# Reading a minibinder interface with a DUF3368 protein

The starting design is a 90-residue minibinder that rests its second and third helices against the target, a DUF3368 domain-containing protein from unclassified Betaproteobacteria.

Target: MAREVVLADASPLIALARVGGLPWLRKLYKSISITEEVRGEATRARELPGAAAIAAAIKQGWIRVLRQEWSEPPLPLLDTGEASSLRAAIALGPGTLVLLDDLQARREAQRLGIAMTGTAGIIVEARRAGLIPAAGPVFARLAEEGFHLGDDLLQAILAELGEK

Starting design: MKFFNIPYEAVSDEEKKELKNEYGIEVSVDDDGDIVLSASDDQKEFIESFTDEVFQVFGFSDANLSEEEKIEEIRRFFSLLKYALKARKQ

Backbone model:
Amino acid sequence: MAREVVLADASPLIALARVGGLPWLRKLYKSISITEEVRGEATRARELPGAAAIAAAIKQGWIRVLRQEWSEPPLPLLDTGEASSLRAAIALGPGTLVLLDDLQARREAQRLGIAMTGTAGIIVEARRAGLIPAAGPVFARLAEEGFHLGDDLLQAILAELGEK
Amino acid sequence: MKFFNIPYEAVSDEEKKELKNEYGIEVSVDDDGDIVLSASDDQKEFIESFTDEVFQVFGFSDANLSEEEKIEEIRRFFSLLKYALKARKQ
């Protein structure tokens, strides 16, 4: 699957960084882009391990901070990182994928016809690509960090992956 | 629940029979050719919530998906739904 641009909101970027998953993003997509708003959110507490890993990835150049900013469309229900990410996706065109976790932001992306995935989707894709030996332990780590899937869905995902 | 622009053939006749007979879920097609799920009121809330969770993980956006990718997305959804329904009966 060839994508022209992969954008990330701060939430999935931070979640993946905290479980050691930034290398999975690099291998799946080669590089990703973030808005200045997202960069600010994701690196604010530089002493925390997730923020440091994101800052390092920016310095290495595979997480790219977009120089252009867009003010349209108005997205009054979304925070600044989410709104900036969706505006960038519209401006950059239909070949753009956005990493989003917030349900309100995902509903707006769907309404706008923007392709998206999230933290859990990345873990499933990393497992399918052979980047990790099992998704179950990673989902357990995410739950400890406050990212929960419903029990029924989690078990269905693991069964589909052959990890029961 | 309605799934746009997905061939009705993405759900096998055997799977449609299983969903109807075992779980009371009817898979049909509307006048526009879109797949529709019908369920009793007591299952409807679960199916809607489960669908939202699957959407949160995988996303069902029409943007930038080929026909093959759309078929795979819907087959994944039905596979996950059946597993969840089977587990709830136990």
């Amino acid at each position: 699957m060839a994508r022209e641009v992969v954008l990330a909101d701060a939430s999935p970027l931070i979640a993946l960084a905290r479980v050691g998953g930034l290398p999975w993003l690099r291998k799946l997509y080669k590089s990703i882009s973030i808005t200045e708003e997202v960069r600010g959110e994701a690196t604010r507490a530089r002493e925390l391990p997730g923020a440091a890993a994101i800052a390092a990835a920016i310095k290495q150049g595979w997480i790219r901070v977009l120089r252009q900013e867009w003010s349209e469309p108005p997205l009054p229900l979304l925070d600044t990182g989410e709104a900036s990410s969706l505006r960038a996706a519209i401006a950059l065109g239909p070949g753009t994928l956005v990493l989003l976790d917030d349900l309100q932001a995902r509903r707006e992306a769907q309404r706008l016809g923007i392709a998206m995935t999230g933290t859990a989707g990345i873990i499933v894709e990393a497992r399918r690509a052979g980047l990790i030996p099992a998704a179950g332990p990673v989902f357990a780590r995410l739950a400890e960090e406050g990212f929960h899937l419903g029990d029924d869905l989690l078990q269905a995902i693991l069964a589909e992956l052959g990890e029961k | 629940m309605k799934f746009f622009n997905i061939p009705y053939e993405a759900v096998s006749d055997e799977e449609k029979k299983e969903l109807k007979n075992e779980y009371g879920i009817e898979v049909s097609v509307d006048d526009d050719g879109d797949i529709v799920l019908s369920a009793s009121d007591d299952q409807k809330e679960f199916i809607e919530s489960f669908t939202d969770e699957v959407f949160q993980v995988f996303g069902f956006s029409d943007a930038n998906l080929s026909e093959e990718e759309k078929i795979e997305e819907i087959r994944r959804f039905f596979s996950l739904l059946k597993y969840a329904l089977k587990a709830r009966k136990q």

The structures are computer models, and every binding effect is a prediction drawn from them, not a measurement.

On the binder's second helix, Phe50 and Val54 lean on target Leu153, Val57 meets target Ala120 and Ile157, and Asp52 pairs with target Arg107. On its third, Leu80 and Tyr83 cover target Ala156. Throughout, Met1, Arg3 and residues numbered above 90 are the target's; the rest are the binder's. Each round is compared with the working design, the best so far.

## Round 1

What does tyrosine in place of Glu53 do?

Prediction: Binding is reduced, so the starting design stays. Glu53 hydrogen-bonds to the backbone of target Gly150. A bulky ring may suit that loop poorly, but the variant cannot be placed reliably.

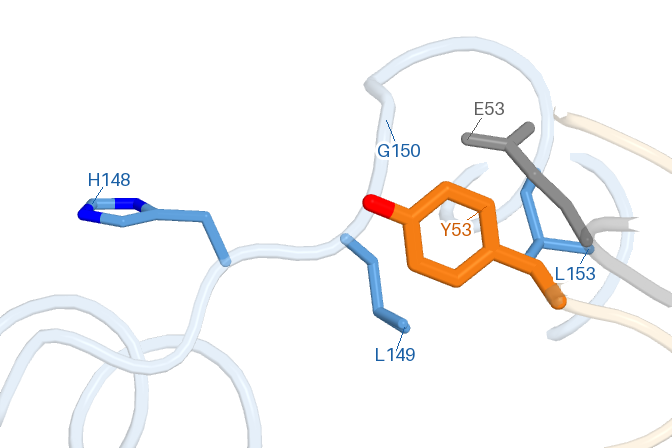
Tyrosine in place of Glu53 near target Leu149, Gly150 and Leu153, with old side chains gray, new ones orange and target residues blue. Only one of the repeated predictions is pictured each time, with dashes for its possible hydrogen bonds; the text follows the consensus of the predictions, so the two can differ.

## Round 2

What about tyrosine in place of Phe55, isoleucine in place of both Val57 and Leu80, and threonine in place of Arg76?

Prediction: The set reduces binding and is dropped. All the original residues touch the target, Phe55 at Arg106, Gln110 and Met116. With no trustworthy model of the variant, the cause is unclear.

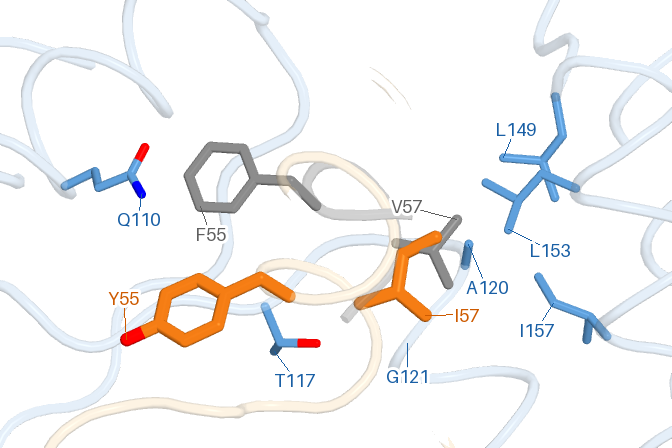
Isoleucine 57 and tyrosine 55 near target Gln110, Ala120 and Ile157.

## Round 3

How does aspartate in place of Glu53 fare?

Prediction: Binding improves, making this the working design. Asp53 trades the Gly150 hydrogen bond for contact with target Leu153, which Val57 now reaches too. The shorter acid may let the helix settle more comfortably.

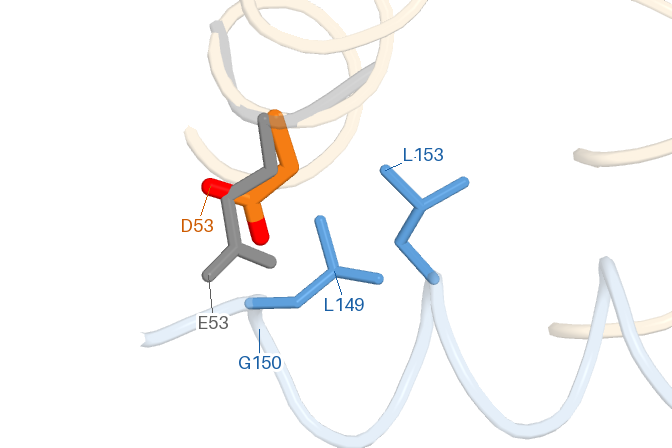
Aspartate in place of Glu53 near target Leu149, Gly150 and Leu153.

## Round 4

What follows from proline in place of Asp53, serine in place of Ala63, aspartate in place of Glu69 and phenylalanine in place of Tyr83?

Prediction: Binding is greatly reduced, and the set is discarded. Asp53 had met Leu153, and Tyr83 the helix around Ala156; their replacements' positions are uncertain. Proline can disrupt helices, but its effect is not isolated.

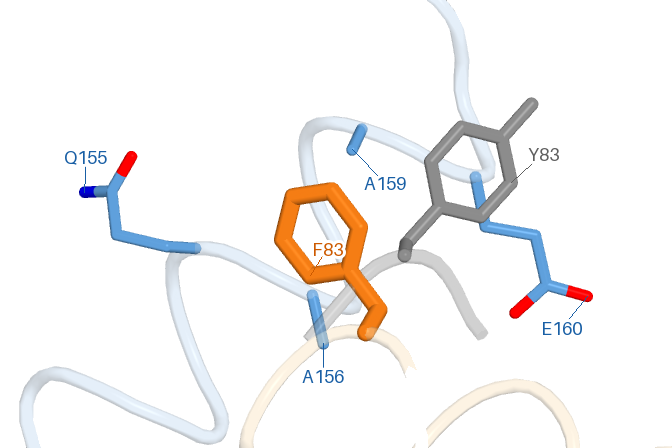
Phenylalanine in place of Tyr83 near target Ala156, Ala159 and Glu160.

## Round 5

Does arginine in place of Ala87 matter?

Prediction: It improves binding and is kept. Alanine makes no lasting contact, whereas arginine forms salt bridges with target Asp151 and Asp152 and lies against Gln155. A long, positive side chain appears to complement this acidic patch.

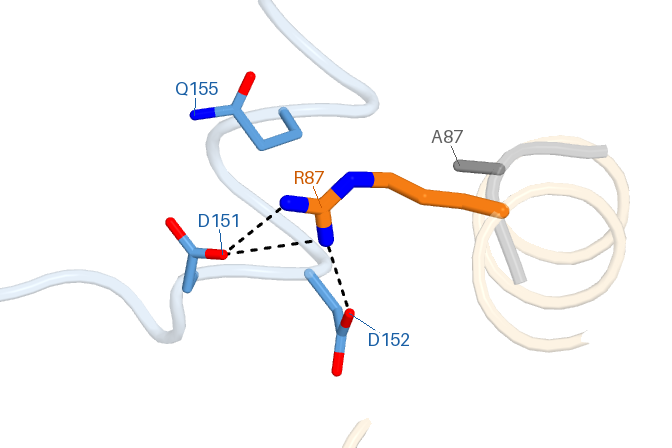
Arginine in place of Ala87 near target Asp151, Asp152 and Gln155.

## Round 6

What comes of alanine in place of Phe4, glycine in place of Val57, leucine in place of Glu69 and glutamate in place of Arg76?

Prediction: Reduced binding leaves the working design as it is. Glycine only grazes the hydrophobic patch that Val57 fills, a plausible cost. Glu76 exchanges one conflict for another, pairing with target Arg128 but facing the like charge of Glu160, Arg76's former partner.

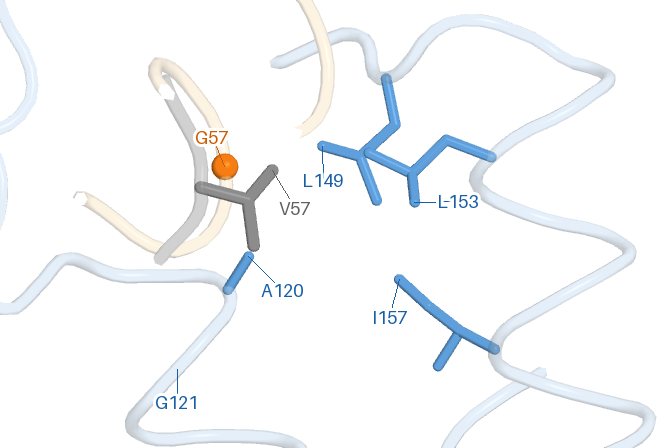
Glycine in place of Val57 near target Ala120, Leu149 and Leu153.

## Round 7

What happens with serine in place of Phe55, isoleucine in place of Gly59, threonine in place of Ile74 and arginine in place of Ser79?

Prediction: Binding is improved, and all are carried forward. Ser55 gives up the ring's broad packing but hydrogen-bonds to target Arg106. Ile59 adds hydrophobic contact with Leu97, Arg79 brushes Glu160, and Thr74 stays clear. Asp53 also bonds to Gly150's backbone. The credit cannot be divided.

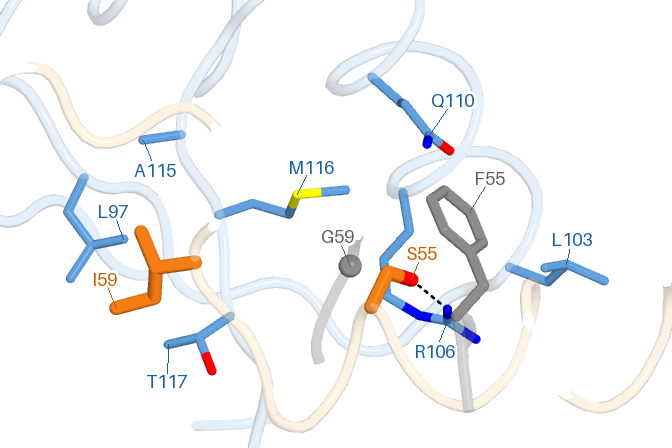
Serine 55 and isoleucine 59 near target Leu97, Arg106 and Met116.

## Round 8

How about glycine in place of both Phe46 and Ala84, leucine in place of Ile59 and methionine in place of Tyr83?

Prediction: The set is rejected, with binding sharply reduced. Leu59 still reaches Leu97, but Met83 loses Gln155, and both glycines lose Asp152. Glycine's flexibility may also weaken the two helices.

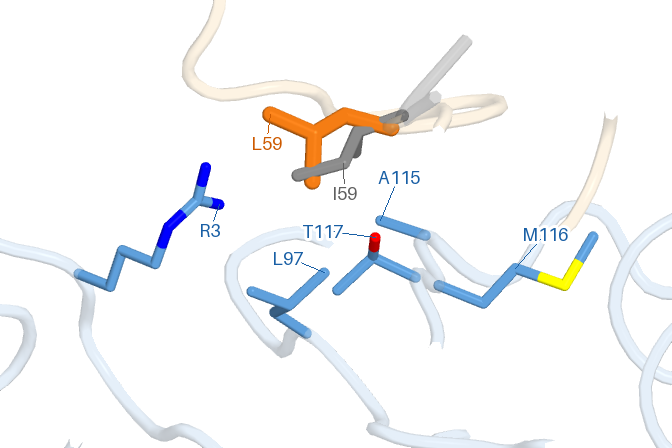
Leucine in place of Ile59 near target Leu97 and Thr117.

## Round 9

What results from glutamate in place of Lys44, phenylalanine in place of Val54 and serine in place of Gln56?

Prediction: Improved binding makes this the working design. Phe54 offers Leu153 a larger hydrophobic surface, which may help. Ser56 loses Leu149 but preserves the backbone hydrogen bonds to Thr117, Gly118 and Gly121. Glu44 makes no lasting contact, though nearby Glu48 now pairs with Arg107.

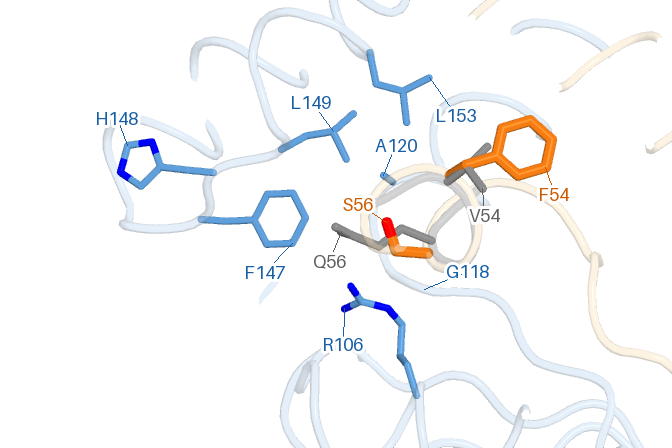
Serine 56 and phenylalanine 54 near target Arg106, Gly118 and Leu153.

## Round 10

What about valine in place of Lys2, glutamate in place of both Asp34 and Asp41, and threonine in place of Phe60?

Prediction: Binding improves, and the set is retained. None of these positions holds the target before or after, so the effect seems indirect. Arg88 gains a salt bridge to Asp152, while Glu48 and Ser55 lose their bonds to Arg107 and Arg106, respectively.

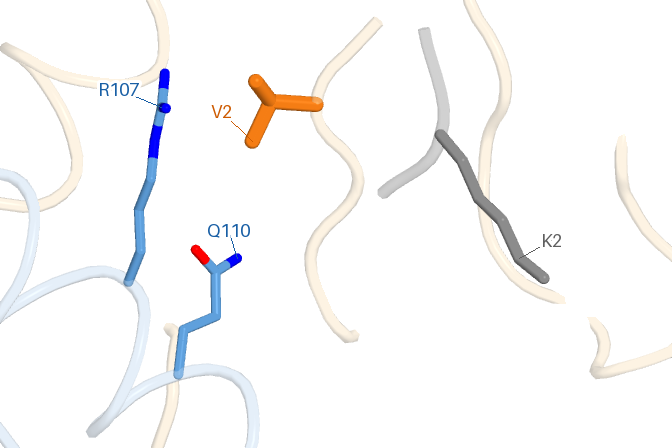
Valine in place of Lys2 with target Arg107 and Gln110, the old binder overlaid on the new pose.

## Round 11

What does glycine in place of Ile6 do?

Prediction: This replacement improves binding and stays. Neither residue in this loop engages the target. The Glu48 bridge to Arg107 returns and Ser61 leaves Met116, but the contacts give no clear explanation.

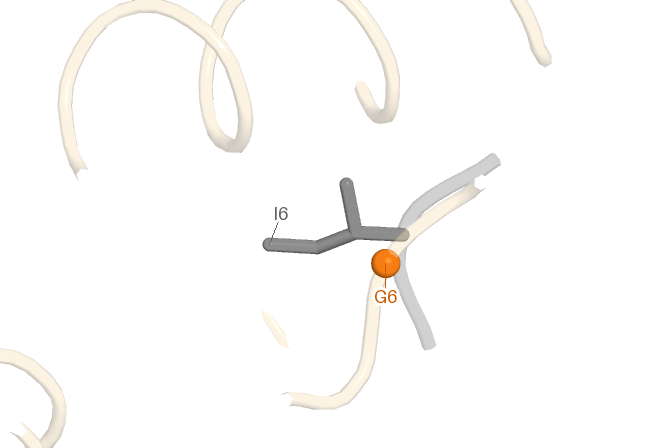
Glycine in place of Ile6, with no target residue close enough to draw.

## Round 12

What follows from tryptophan in place of Ser55, serine in place of Asp62, methionine in place of Tyr83 and histidine in place of Arg88?

Prediction: Binding is much reduced, so none is kept. Trp55 spreads across Arg106, Gln110 and Met116, but neighboring Ser56 loses its backbone bonds to Thr117 and Gly118. Met83 shifts from Ala159 to Glu160. The salt bridges from Asp62 to Arg3 and Arg88 to Asp152 also vanish.

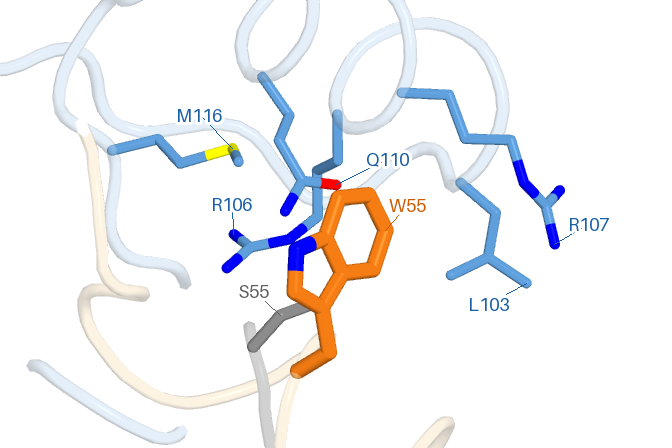
Tryptophan in place of Ser55 near target Arg106, Gln110 and Met116.

## Round 13

How do glutamine in place of Phe46, tryptophan in place of Phe50 and serine in place of Asn64 fare?

Prediction: A large reduction in binding rules them out. Both phenylalanines rest against Asp152; neither replacement does. Trp50 keeps Leu153, but Asp53 and Leu80 lose it, suggesting disturbed packing. Position 64 remains peripheral.

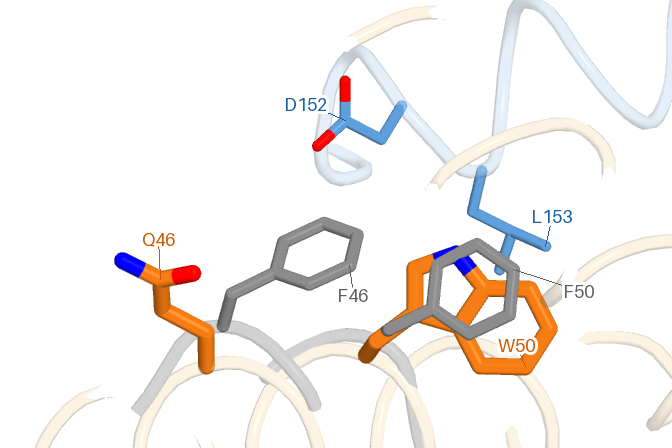
Tryptophan 50 and glutamine 46 near target Asp152 and Leu153.

## Round 14

What comes of leucine in place of Asp52, valine in place of Asp62, phenylalanine in place of Asn64 and asparagine in place of Arg79?

Prediction: Binding is strongly reduced, and the working design stands. Neutral side chains at 52, 62 and 79 forfeit salt bridges to Arg107, Arg3 and Glu160, respectively, and Ser56 again loses backbone bonds. Phe64's new contact with Ala115 apparently cannot compensate.

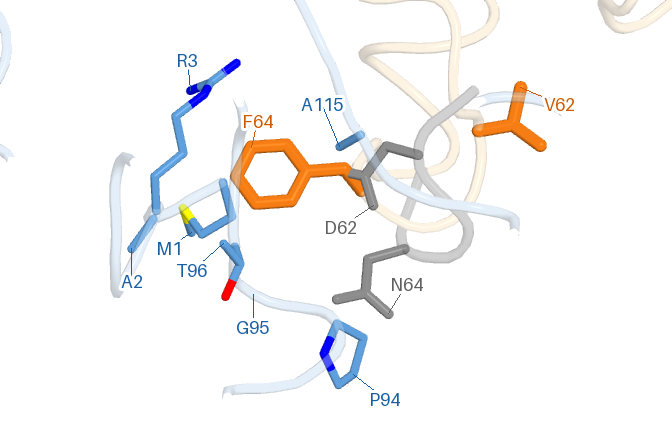
Phenylalanine 64 and valine 62 near target Arg3, Pro94 and Ala115.

## Round 15

What happens with aspartate in place of Ser55, tyrosine in place of Phe58 and valine in place of Asp62?

Prediction: These greatly reduce binding and are set aside. Tyr58 preserves contact with Ile157, and Asp55 bonds to Arg106 through its backbone without forming a salt bridge. Val62 cannot pair with Arg3, a possible cost, while Ser56 loses Thr117 and Ser61 loses Ile114.

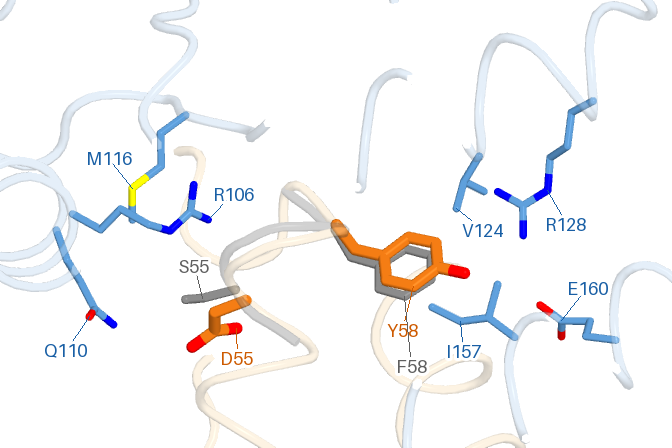
Tyrosine 58 and aspartate 55 near target Arg106, Val124 and Ile157.

## Round 16

Does isoleucine in place of Arg88 matter?

Prediction: Binding is essentially unchanged, and Arg88 stays. Isoleucine merely skims Asp152 and loses the salt bridge. That bridge seems dispensable, perhaps because Arg87 already serves this patch.

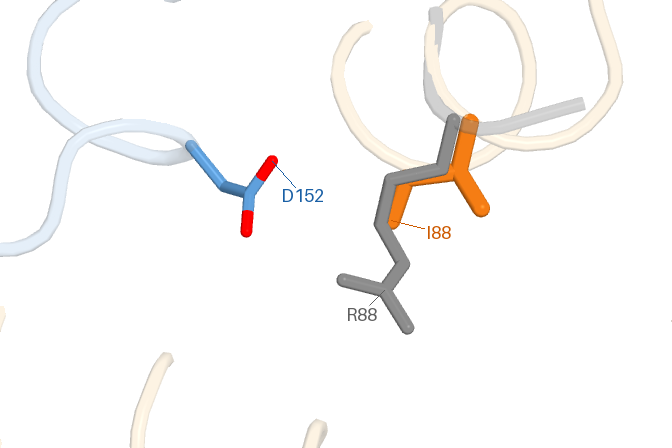
Isoleucine in place of Arg88 near target Asp152.

## Round 17

What does threonine in place of Asn64 do?

Prediction: Binding stays about level, so Asn64 remains. Threonine turns a glancing contact with Pro94 into a closer one, which apparently counts for little at this edge.

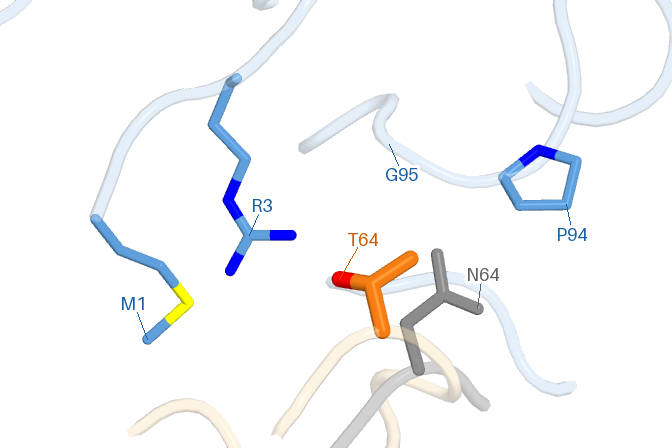
Threonine in place of Asn64 near target Met1, Pro94 and Gly95.

## What this target wants

The best design is the one from round 11. Its interface is modelled with confidence, and its predicted binding is greatly improved over the start.

Final design: MVFFNGPYEAVSDEEKKELKNEYGIEVSVDDDGEIVLSASEDQEEFIESFTDDFSSVFITSDANLSEEEKIEETRRFFRLLKYALKRRKQ

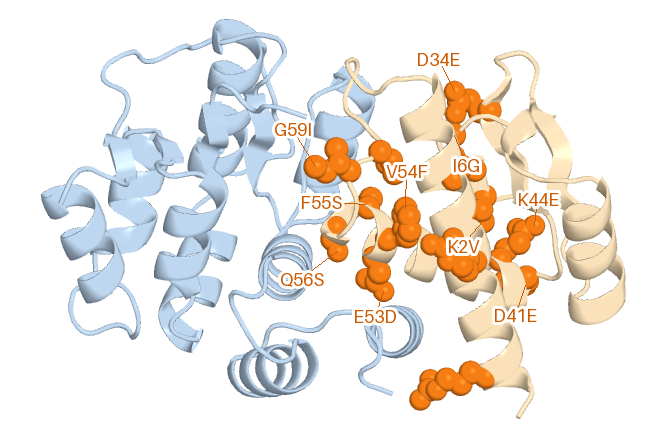
The final complex, with the target pale blue, the binder pale orange and side chains that differ from the start as orange spheres.

The predictions favor a hydrophobic center: binder Phe50, Phe54 and Leu80 around target Leu153, Val57 and Phe58 against Ile157, Ile59 on Leu97, and Tyr83 over Ala156. Small serines at 55 and 56 accompany hydrogen bonds to target Arg106, Thr117 and Gly118.

Around that center, they favor complementary charges: acids at 48 and 52 for target Arg107, an acid at 62 for Arg3, and arginines at 76 and 79 for Glu160. The clearest individual gains at the interface come from the short aspartate at 53 and from arginine at 87, facing Asp151 and Asp152. Positions 64 and 88 tolerate the single replacements tried.

The predictions argue against tyrosine at 53. More tentatively, since these replacements come in groups, they disfavor glycine at helical contact sites, proline at 53, tryptophan at 50 or 55, and removing the charges at 52, 62 and 79.